# Reading the interface between a minibinder and RhaR

The target is RhaR, a helix-turn-helix transcriptional activator from Streptomyces. Its binding site is mostly helical and mixes leucines and aromatic residues with positively charged arginines.

Target sequence: MSAHGETRWTRATLGHPDRPLDLLTARFDRHRYAPHTHEEFSIGICVQGASCIDYRGGALTVGEGSIVVLAPGEVHTGESAFGTYAYRGLYPAPDLLTDGILGGTPHFRDPLLHDPELAAALRTAHTELSTGPDPLEAESRLPWLLTALARRHSTSRPTSDTIPGASGIALTVRDRLADELAAPPSLADLAADLGLSRYQLLRAFRTTMGMPPYAWLAQYRVSRARALLEAGGRPAEVAGQVGFADQAHMTRWFSRVLGVTPAAYRNSVQDVHR

Starting binder: MTEEQLKKLIKSLNNFLEADWLYKEAKVDYKASLNSDKERYKWTKEVYEVSKAEKKKSLAEFIKVAREV

Computed backbone of the complex, before any changes:
């Protein structure tokens, strides 16, 4: 949504066209949108000014040189703290932050990170990918920077035993929820089908995906709805297509995840012709 | 205390701490769902109940193991 800000979206492929990385260069005067936070991490680097972000029931003040990391599917709201706020956003898919040794989606307990060396490196790579004449070097370097971010600043929650095949269990559940959006299986059905207790399934899924199964399902429905609205779909029809009971149900989730209504989003993307 | 007893005690404590962490998350989600759509309510209530039961079970097991030391 363009109000008093200026935003520029760029898409990089990082050498693999199936794994696009969306990049945002933004300048806000009073408002900030996070229009692309659904299936990706939202990594933000403050370039100028400060913003206040409501996240997980807490308030964060994000200033120059700080890195903010918001987990996939988590909605945040925010605005400049004073005057103009300039921001660089990266929206990597979770597998770009996966450490093969640790596995799974990293968990960032503190979303506000103080790592000026990494912040500067991420900012430089972002600029080269967005506006640089030869992005190839930055495309090669960025995955290493994202892995470094996860290794330096992510943690695992306390766990006692590894569930054998936990990531395979989680991915199977994820794929089944994605395939059956309109009539998803219950937690009990999923657990029975996999030969697990409901707690074992919940634990495996939460460990790998960083969120409970329903939260994942809800954010995935919103992601699918966003794509259909971009393609010109009507909100009422889109709601049914992705498994929401009605348009109001979709609106509540769409707003919770993306911070804007489906109608406002559709209007904003329909206006960017030419 | 033997090394085996210490390992068992730490394991049972970590089981409880993880179950408690998941229970707290599930409780927040369930409370937030009380005035929400039926699907969200059903899912969050079930996760809450499962997590609550596991917290109780893991705490009882930790206490049992601690008493054996």
């Amino acid at each position: 949504m363009s109000a008093h800000g200026e935003t520029r979206w760029t898409r990089a492929t990082l050498g693999h066209p199936d794994r696009p990385l969306d990049l945002l260069t933004a300048r806000f005067d009073r408002h900030r949108y996070a229009p692309h936070t659904h299936e990706e991490f939202s990594i933000g680097i403050c370039v100028q000014g400060a913003s206040c972000i409501d996240y997980r029931g807490g308030a964060l003040t994000v200033g120059e040189g700080s890195i903010v990391v918001l987990a996939p599917g988590e909605v945040h709201t925010g605005e400049s703290a004073f005057g103009t706020y300039a921001y660089r956003g990266l929206y990597p898919a979770p597998d770009l932050l996966t450490d093969g040794i640790l596995g799974g989606t990293p968990h960032f307990r503190d979303p506000l990170l103080h790592d000026p060396e990494l912040a500067a490196a991420l900012r430089t790579a972002h600029t080269e990918l967005s506006t640089g004449p030869d992005p190839l070097e930055a495309e090669s370097r960025l995955p290493w920077l994202l892995t470094a971010l996860a290794r330096r600043h992510s943690t695992s929650r306390p766990t006692s035993d590894t569930i054998p095949g936990a990531s395979g269990i989680a991915l199977t559940v994820r794929d089944r929820l994605a395939d059956e959006l309109a009539a998803p299986p219950s937690l009990a059905d999923l657990a029975a089908d996999l030969g697990l207790s409901r707690y074992q399934l919940l634990r495996a899924f939460r460990t790998t995906m960083g969120m409970p199964p329903y939260a994942w399902l809800a954010q995935y429905r919103v992601s699918r709805a966003r794509a259909l609205l971009e393609a010109g779909g009507r909100p009422a029809e889109v709601a049914g297509q992705v498994g929401f009971a009605d348009q109001a149900h979709m609106t509540r989730w769409f707003s919770r995840v993306l911070g804007v209504t489906p109608a406002a989003y559709r209007n904003s993307v329909q206006d960017v012709h030419r | 205390m033997t090394e085996e007893q210490l390992k068992k005690l730490i394991k049972s404590l970590n089981n409880f701490l993880e179950a408690d962490w998941l229970y707290k998350e599930a409780k927040v989600d369930y409370k937030a769902s009380l005035n929400s759509d039926k699907e969200r309510y059903k899912w969050t209530k079930e996760v809450y109940e499962v997590s609550k039961a596991e917290k109780k079970k893991s705490l009882a097991e930790f206490i049992k193991v601690a008493r054996e030391v």

All structures and binding outcomes here are computer predictions, not measurements.

The 69-residue binder meets the target with two helices and their connecting loop; every residue numbered above 100 belongs to the target. Each mutant is made from, and compared with, the best design so far, called the incumbent.

## Glutamates and nonpolar side chains along both helices

E18F/A19H gives a large predicted loss. Binder Glu18 originally forms a salt bridge with target Arg203, while Ala19 only grazes Tyr199. Phenylalanine cannot keep that ion pair, a plausible cost, but the mutant has no reliable pose to inspect.

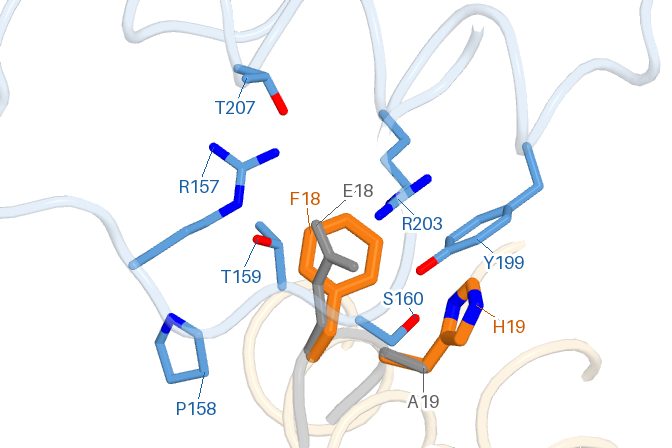
E18F/A19H laid onto the incumbent's pose, with old side chains gray, new ones orange, and target residues, including Tyr199 and Arg203, blue. Dashes in these pictures mark polar contacts in a single prediction; the text goes by what most predictions agree on, which may be fewer bonds.

With E39N/E46R, the modelled interaction gets much weaker. In the incumbent, Glu39 pairs with target Arg221 and hydrogen-bonds to Tyr214, while Glu46 pairs with Arg198. Neutralizing one charge and reversing the other may explain why the binder cannot be placed with confidence.

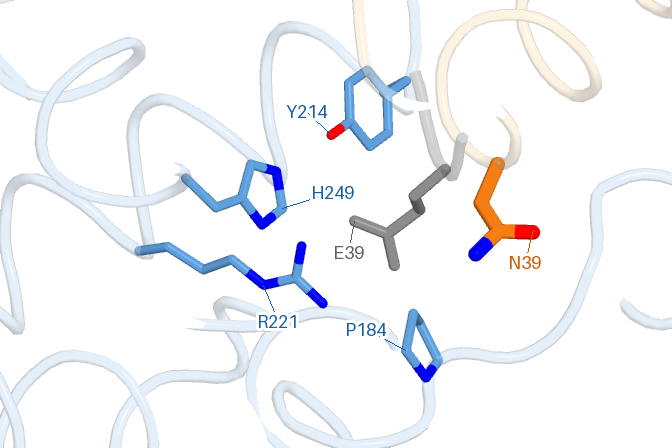
E39N overlaid on the incumbent's pose, near target Tyr214 and Arg221.

W21E/V50T is a far poorer predicted binder. Binder Trp21 lies against target Arg157 and Arg206; glutamate trades that packing for a salt bridge to Arg206. Thr50 keeps valine's contacts with Arg198 and Tyr199. The new ion pair apparently cannot compensate for the lost ring, the more polar position 50, or both.

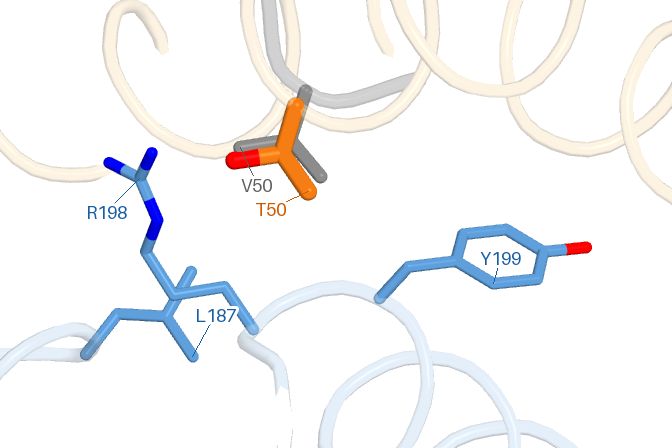
V50T among target Leu187, Arg198 and Tyr199.

Predicted affinity decreases sharply with L22M/E54D. Binder Leu22 and Glu54 both start against target Tyr199. The mutant sits differently, with Met22 against Tyr214 and Ala215, and Asp54 bonding to Arg206 and Tyr214. The original side chains may help hold the binder around Tyr199.

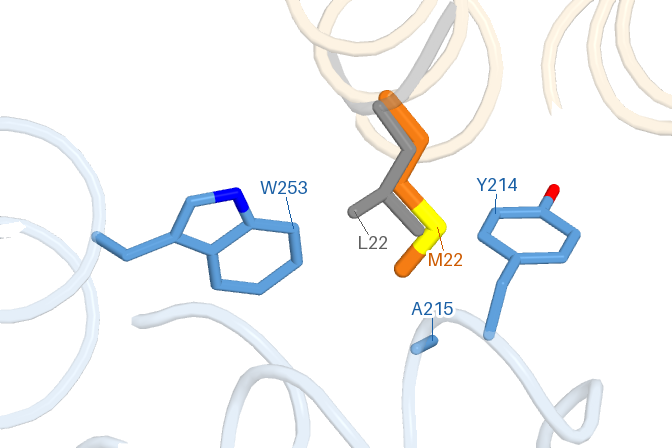
L22M near target Tyr214, Ala215 and Trp253, with the old binder laid onto the new pose.

E39S/V50S brings a large predicted loss. The pose shifts: Ser39 has no lasting contact to replace glutamate's bonds to target Tyr214 and Arg221, and Ser50 merely brushes Leu202 and Tyr214. Serine probably offers too little, lacking both glutamate's charge and valine's nonpolar surface.

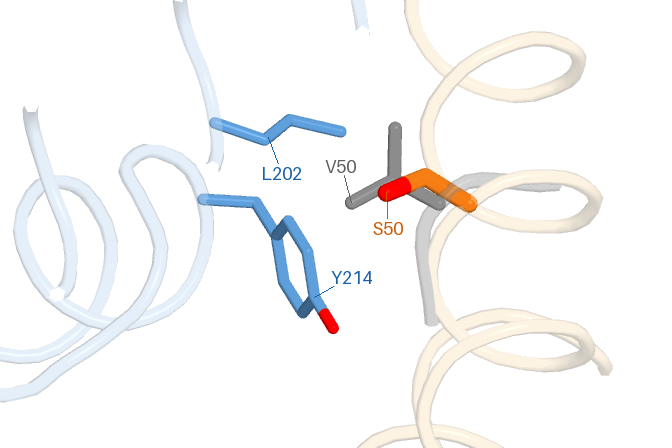
V50S beside target Leu202 and Tyr214, with the old binder superposed on the new pose.

For E18D/W43Q, the modelled interaction is far weaker. The incumbent's Trp43 rests against target Ser186, Leu187, Pro213 and Tyr214, a largely nonpolar patch suited to a broad ring. Glutamine gives up that ring, and the shorter Asp18 may reach Arg203 less easily. With no dependable pose, both explanations remain tentative.

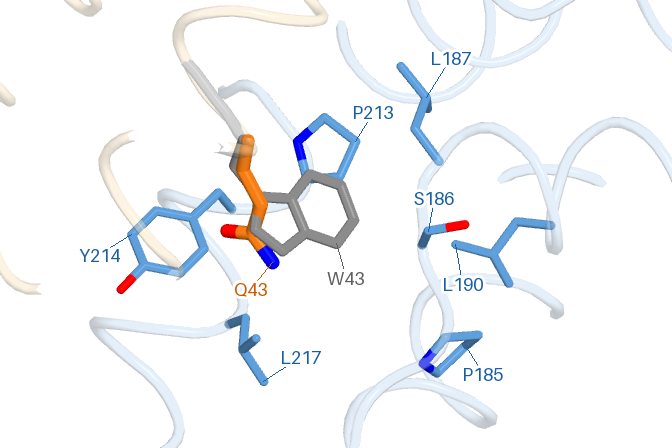
W43Q placed on the incumbent's pose, among target Leu187, Pro213 and Tyr214.

E18Q/E46K makes a much poorer predicted binder. It removes the acidic partners of target Arg203 and Arg198, and its placement is uncertain. Glutamine is about the size of glutamate, which points toward charge, although repulsion from Lys46 alone could be responsible.

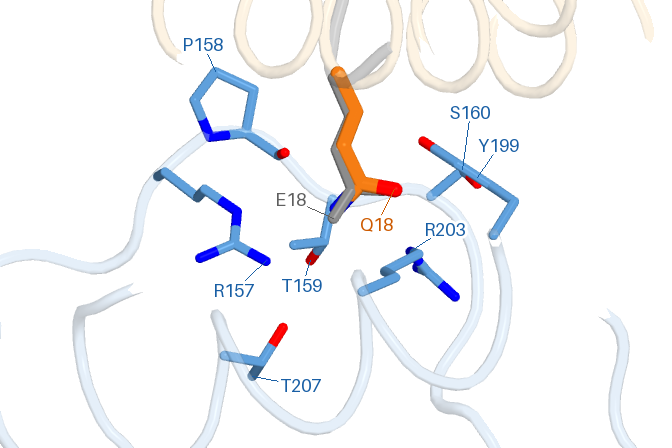
E18Q overlaid on the incumbent's pose, near target Arg157, Ser160 and Arg203.

## The ends of helix 1 and the start of helix 2

K11E/N15S leaves predicted affinity essentially unchanged, so the starting design remains the incumbent. Neither original residue holds a steady target contact, and afterward Ser15 only skims target Ser160. Having little interface role at this stage probably explains the tolerance.

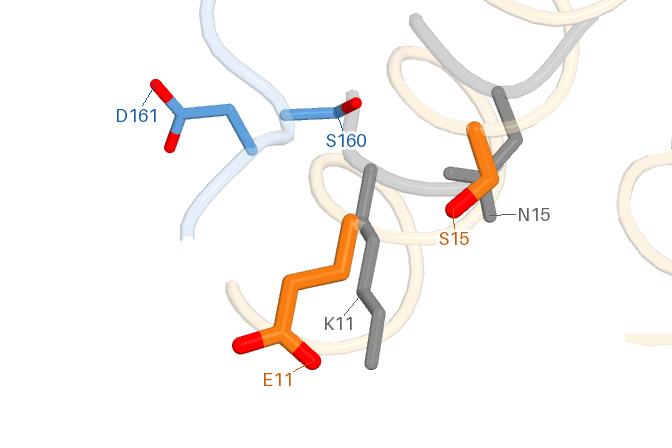
K11E/N15S beside target Ser160 and Asp161.

D29N/R40E produces a predicted gain, and both substitutions carry forward. Binder Arg40 lies against target Tyr214 and Trp253, but close to the like charge of Arg256. Glu40 preserves the packing and adds a hydrogen bond to Trp253. Elsewhere, binder Leu17 and Glu25 gain packing against Pro158 and Pro212, respectively. Position 29 only grazes Pro212 either way, so the new chemistry at 40 is the likelier cause, though it is not tested alone.

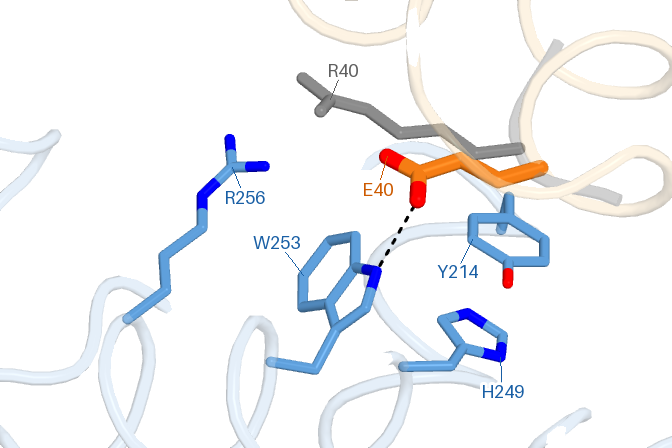
R40E among target Tyr214, His249, Trp253 and Arg256.

## Around target Tyr199, Leu202 and Tyr214

With L22V/E46K, predicted affinity decreases greatly. The incumbent's Leu22 touches target Tyr199, Arg203 and Arg206, while Glu46 rests on Leu187 and pairs with Arg198. No trustworthy pose emerges for the mutant. Every mutant with a positive residue at 46 has fared similarly, suggesting repulsion from Arg198, but valine's shorter reach could also matter.

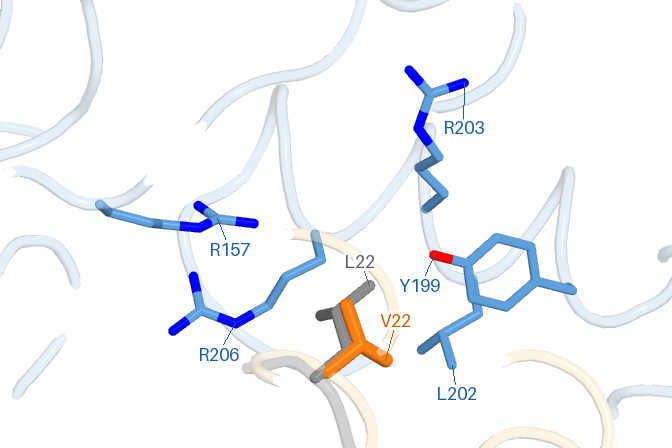
L22V laid onto the incumbent's pose, near target Tyr199, Arg203 and Arg206.

V47I/S51M is a better predicted binder and becomes the incumbent. Ile47 keeps valine's contact with target Leu202 and also reaches Tyr214. Where Ser51 scarcely meets Leu202, methionine settles against both Leu202 and Tyr199. Other contacts adjust: binder Thr44 gains packing with Tyr214, for example, while Glu39 loses its hydrogen bond to it. Together, the larger nonpolar side chains probably cover this hydrophobic surface more fully.

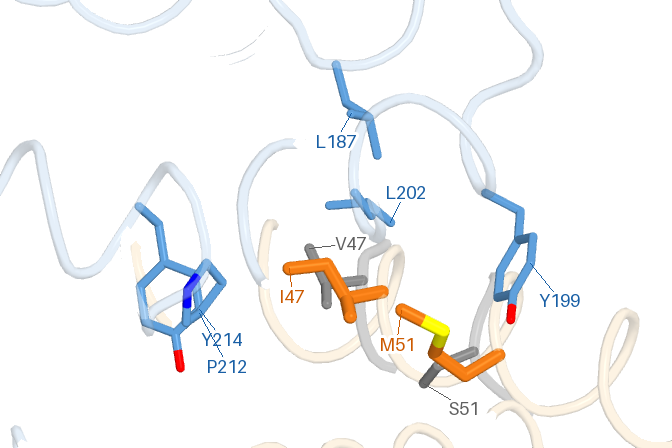
V47I/S51M facing target Tyr199, Leu202 and Tyr214.

I47P/E54K makes the modelled interaction much weaker. It replaces the isoleucine lying against target Leu202 and Tyr214 and the glutamate against Tyr199, leaving no convincing pose. Proline lacks the backbone hydrogen-bond donor that helices use and may distort helix 2, while lysine adds positive charge near an arginine-rich site.

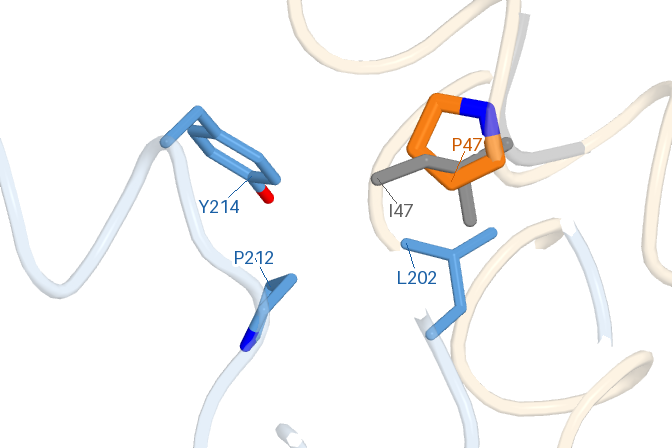
I47P overlaid on the incumbent's pose, with target Leu202, Pro212 and Tyr214.

A19V/E54P results in a large predicted loss. Pro54 still contacts target Tyr199, and Val19, like alanine, hardly reaches the target. Yet binder Lys11 and Glu18 lose salt bridges that the incumbent now makes with Asp161 and Arg157, and Glu18 stops packing against Arg203. New bonds, including binder Asp37 to Arg252, evidently do not compensate. Proline may strain the helix, but the local contacts do not explain the result.

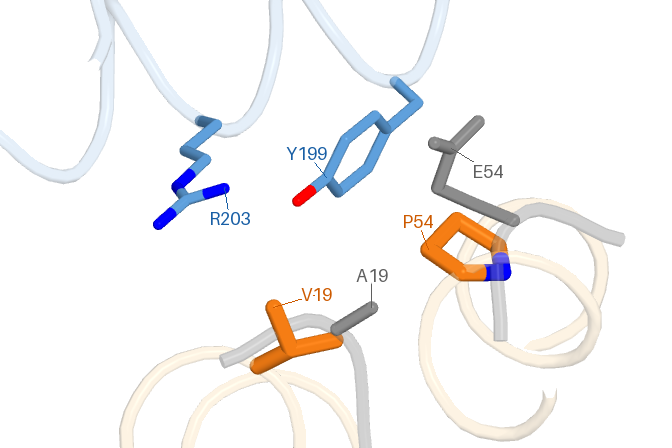
A19V/E54P beside target Tyr199 and Arg203.

Predicted affinity falls steeply with E25D/W43L. Asp25 keeps the salt bridge to target Arg206, but Leu43 retains only Tyr214, losing Leu187 and Pro213. Binder Glu40 also loses its packing with Tyr214. Taken with the earlier glutamine mutant, this suggests that position 43 needs tryptophan's breadth as well as its hydrophobicity, although neither mutant isolates it.

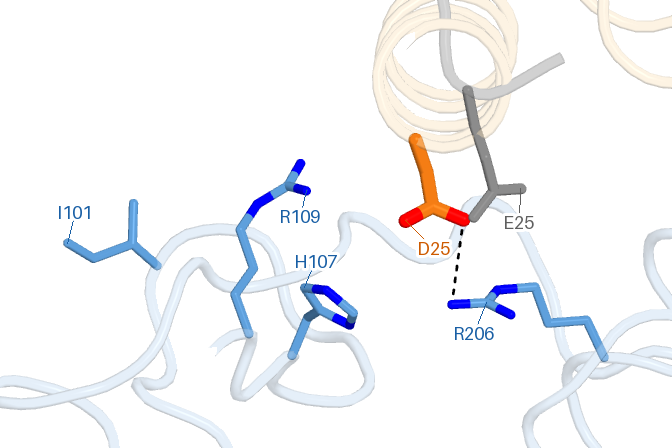
E25D with target Ile101, His107, Arg109 and Arg206.

## The interface as a whole

The best design carries D29N/R40E/V47I/S51M and is a far better predicted binder than the starting one, with a confidently modelled interface.

Final binder: MTEEQLKKLIKSLNNFLEADWLYKEAKVNYKASLNSDKEEYKWTKEIYEVMKAEKKKSLAEFIKVAREV

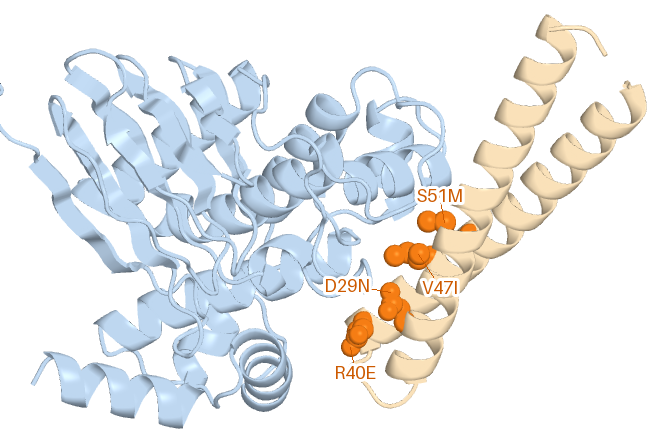
The final complex, with the target pale blue, the binder pale orange, and side chains that differ from the start as orange spheres.

The predictions favor a nonpolar center bordered by acidic side chains, though paired substitutions leave individual roles as inferences. On binder helix 2, that means a broad aromatic at 43 against target Leu187, Pro213 and Tyr214, with hydrophobic Ile47, Val50 and Met51 around Leu202 and the nearby tyrosines. On helix 1, Trp21 covers Ile101, Leu102, Arg157 and Pro158, while Leu22 joins Glu54 of helix 2 against Tyr199.

Around this center, the predictions favor binder glutamates facing target arginines: Glu18 with Arg157 and Arg203, Glu25 with Arg206, Glu39 with Arg221, Glu40 with Arg256, and Glu46 with Arg198. They disfavor positive charge at 40 or 46, removing those acidic partners, smaller or more polar replacements for the packing residues, and proline within helix 2.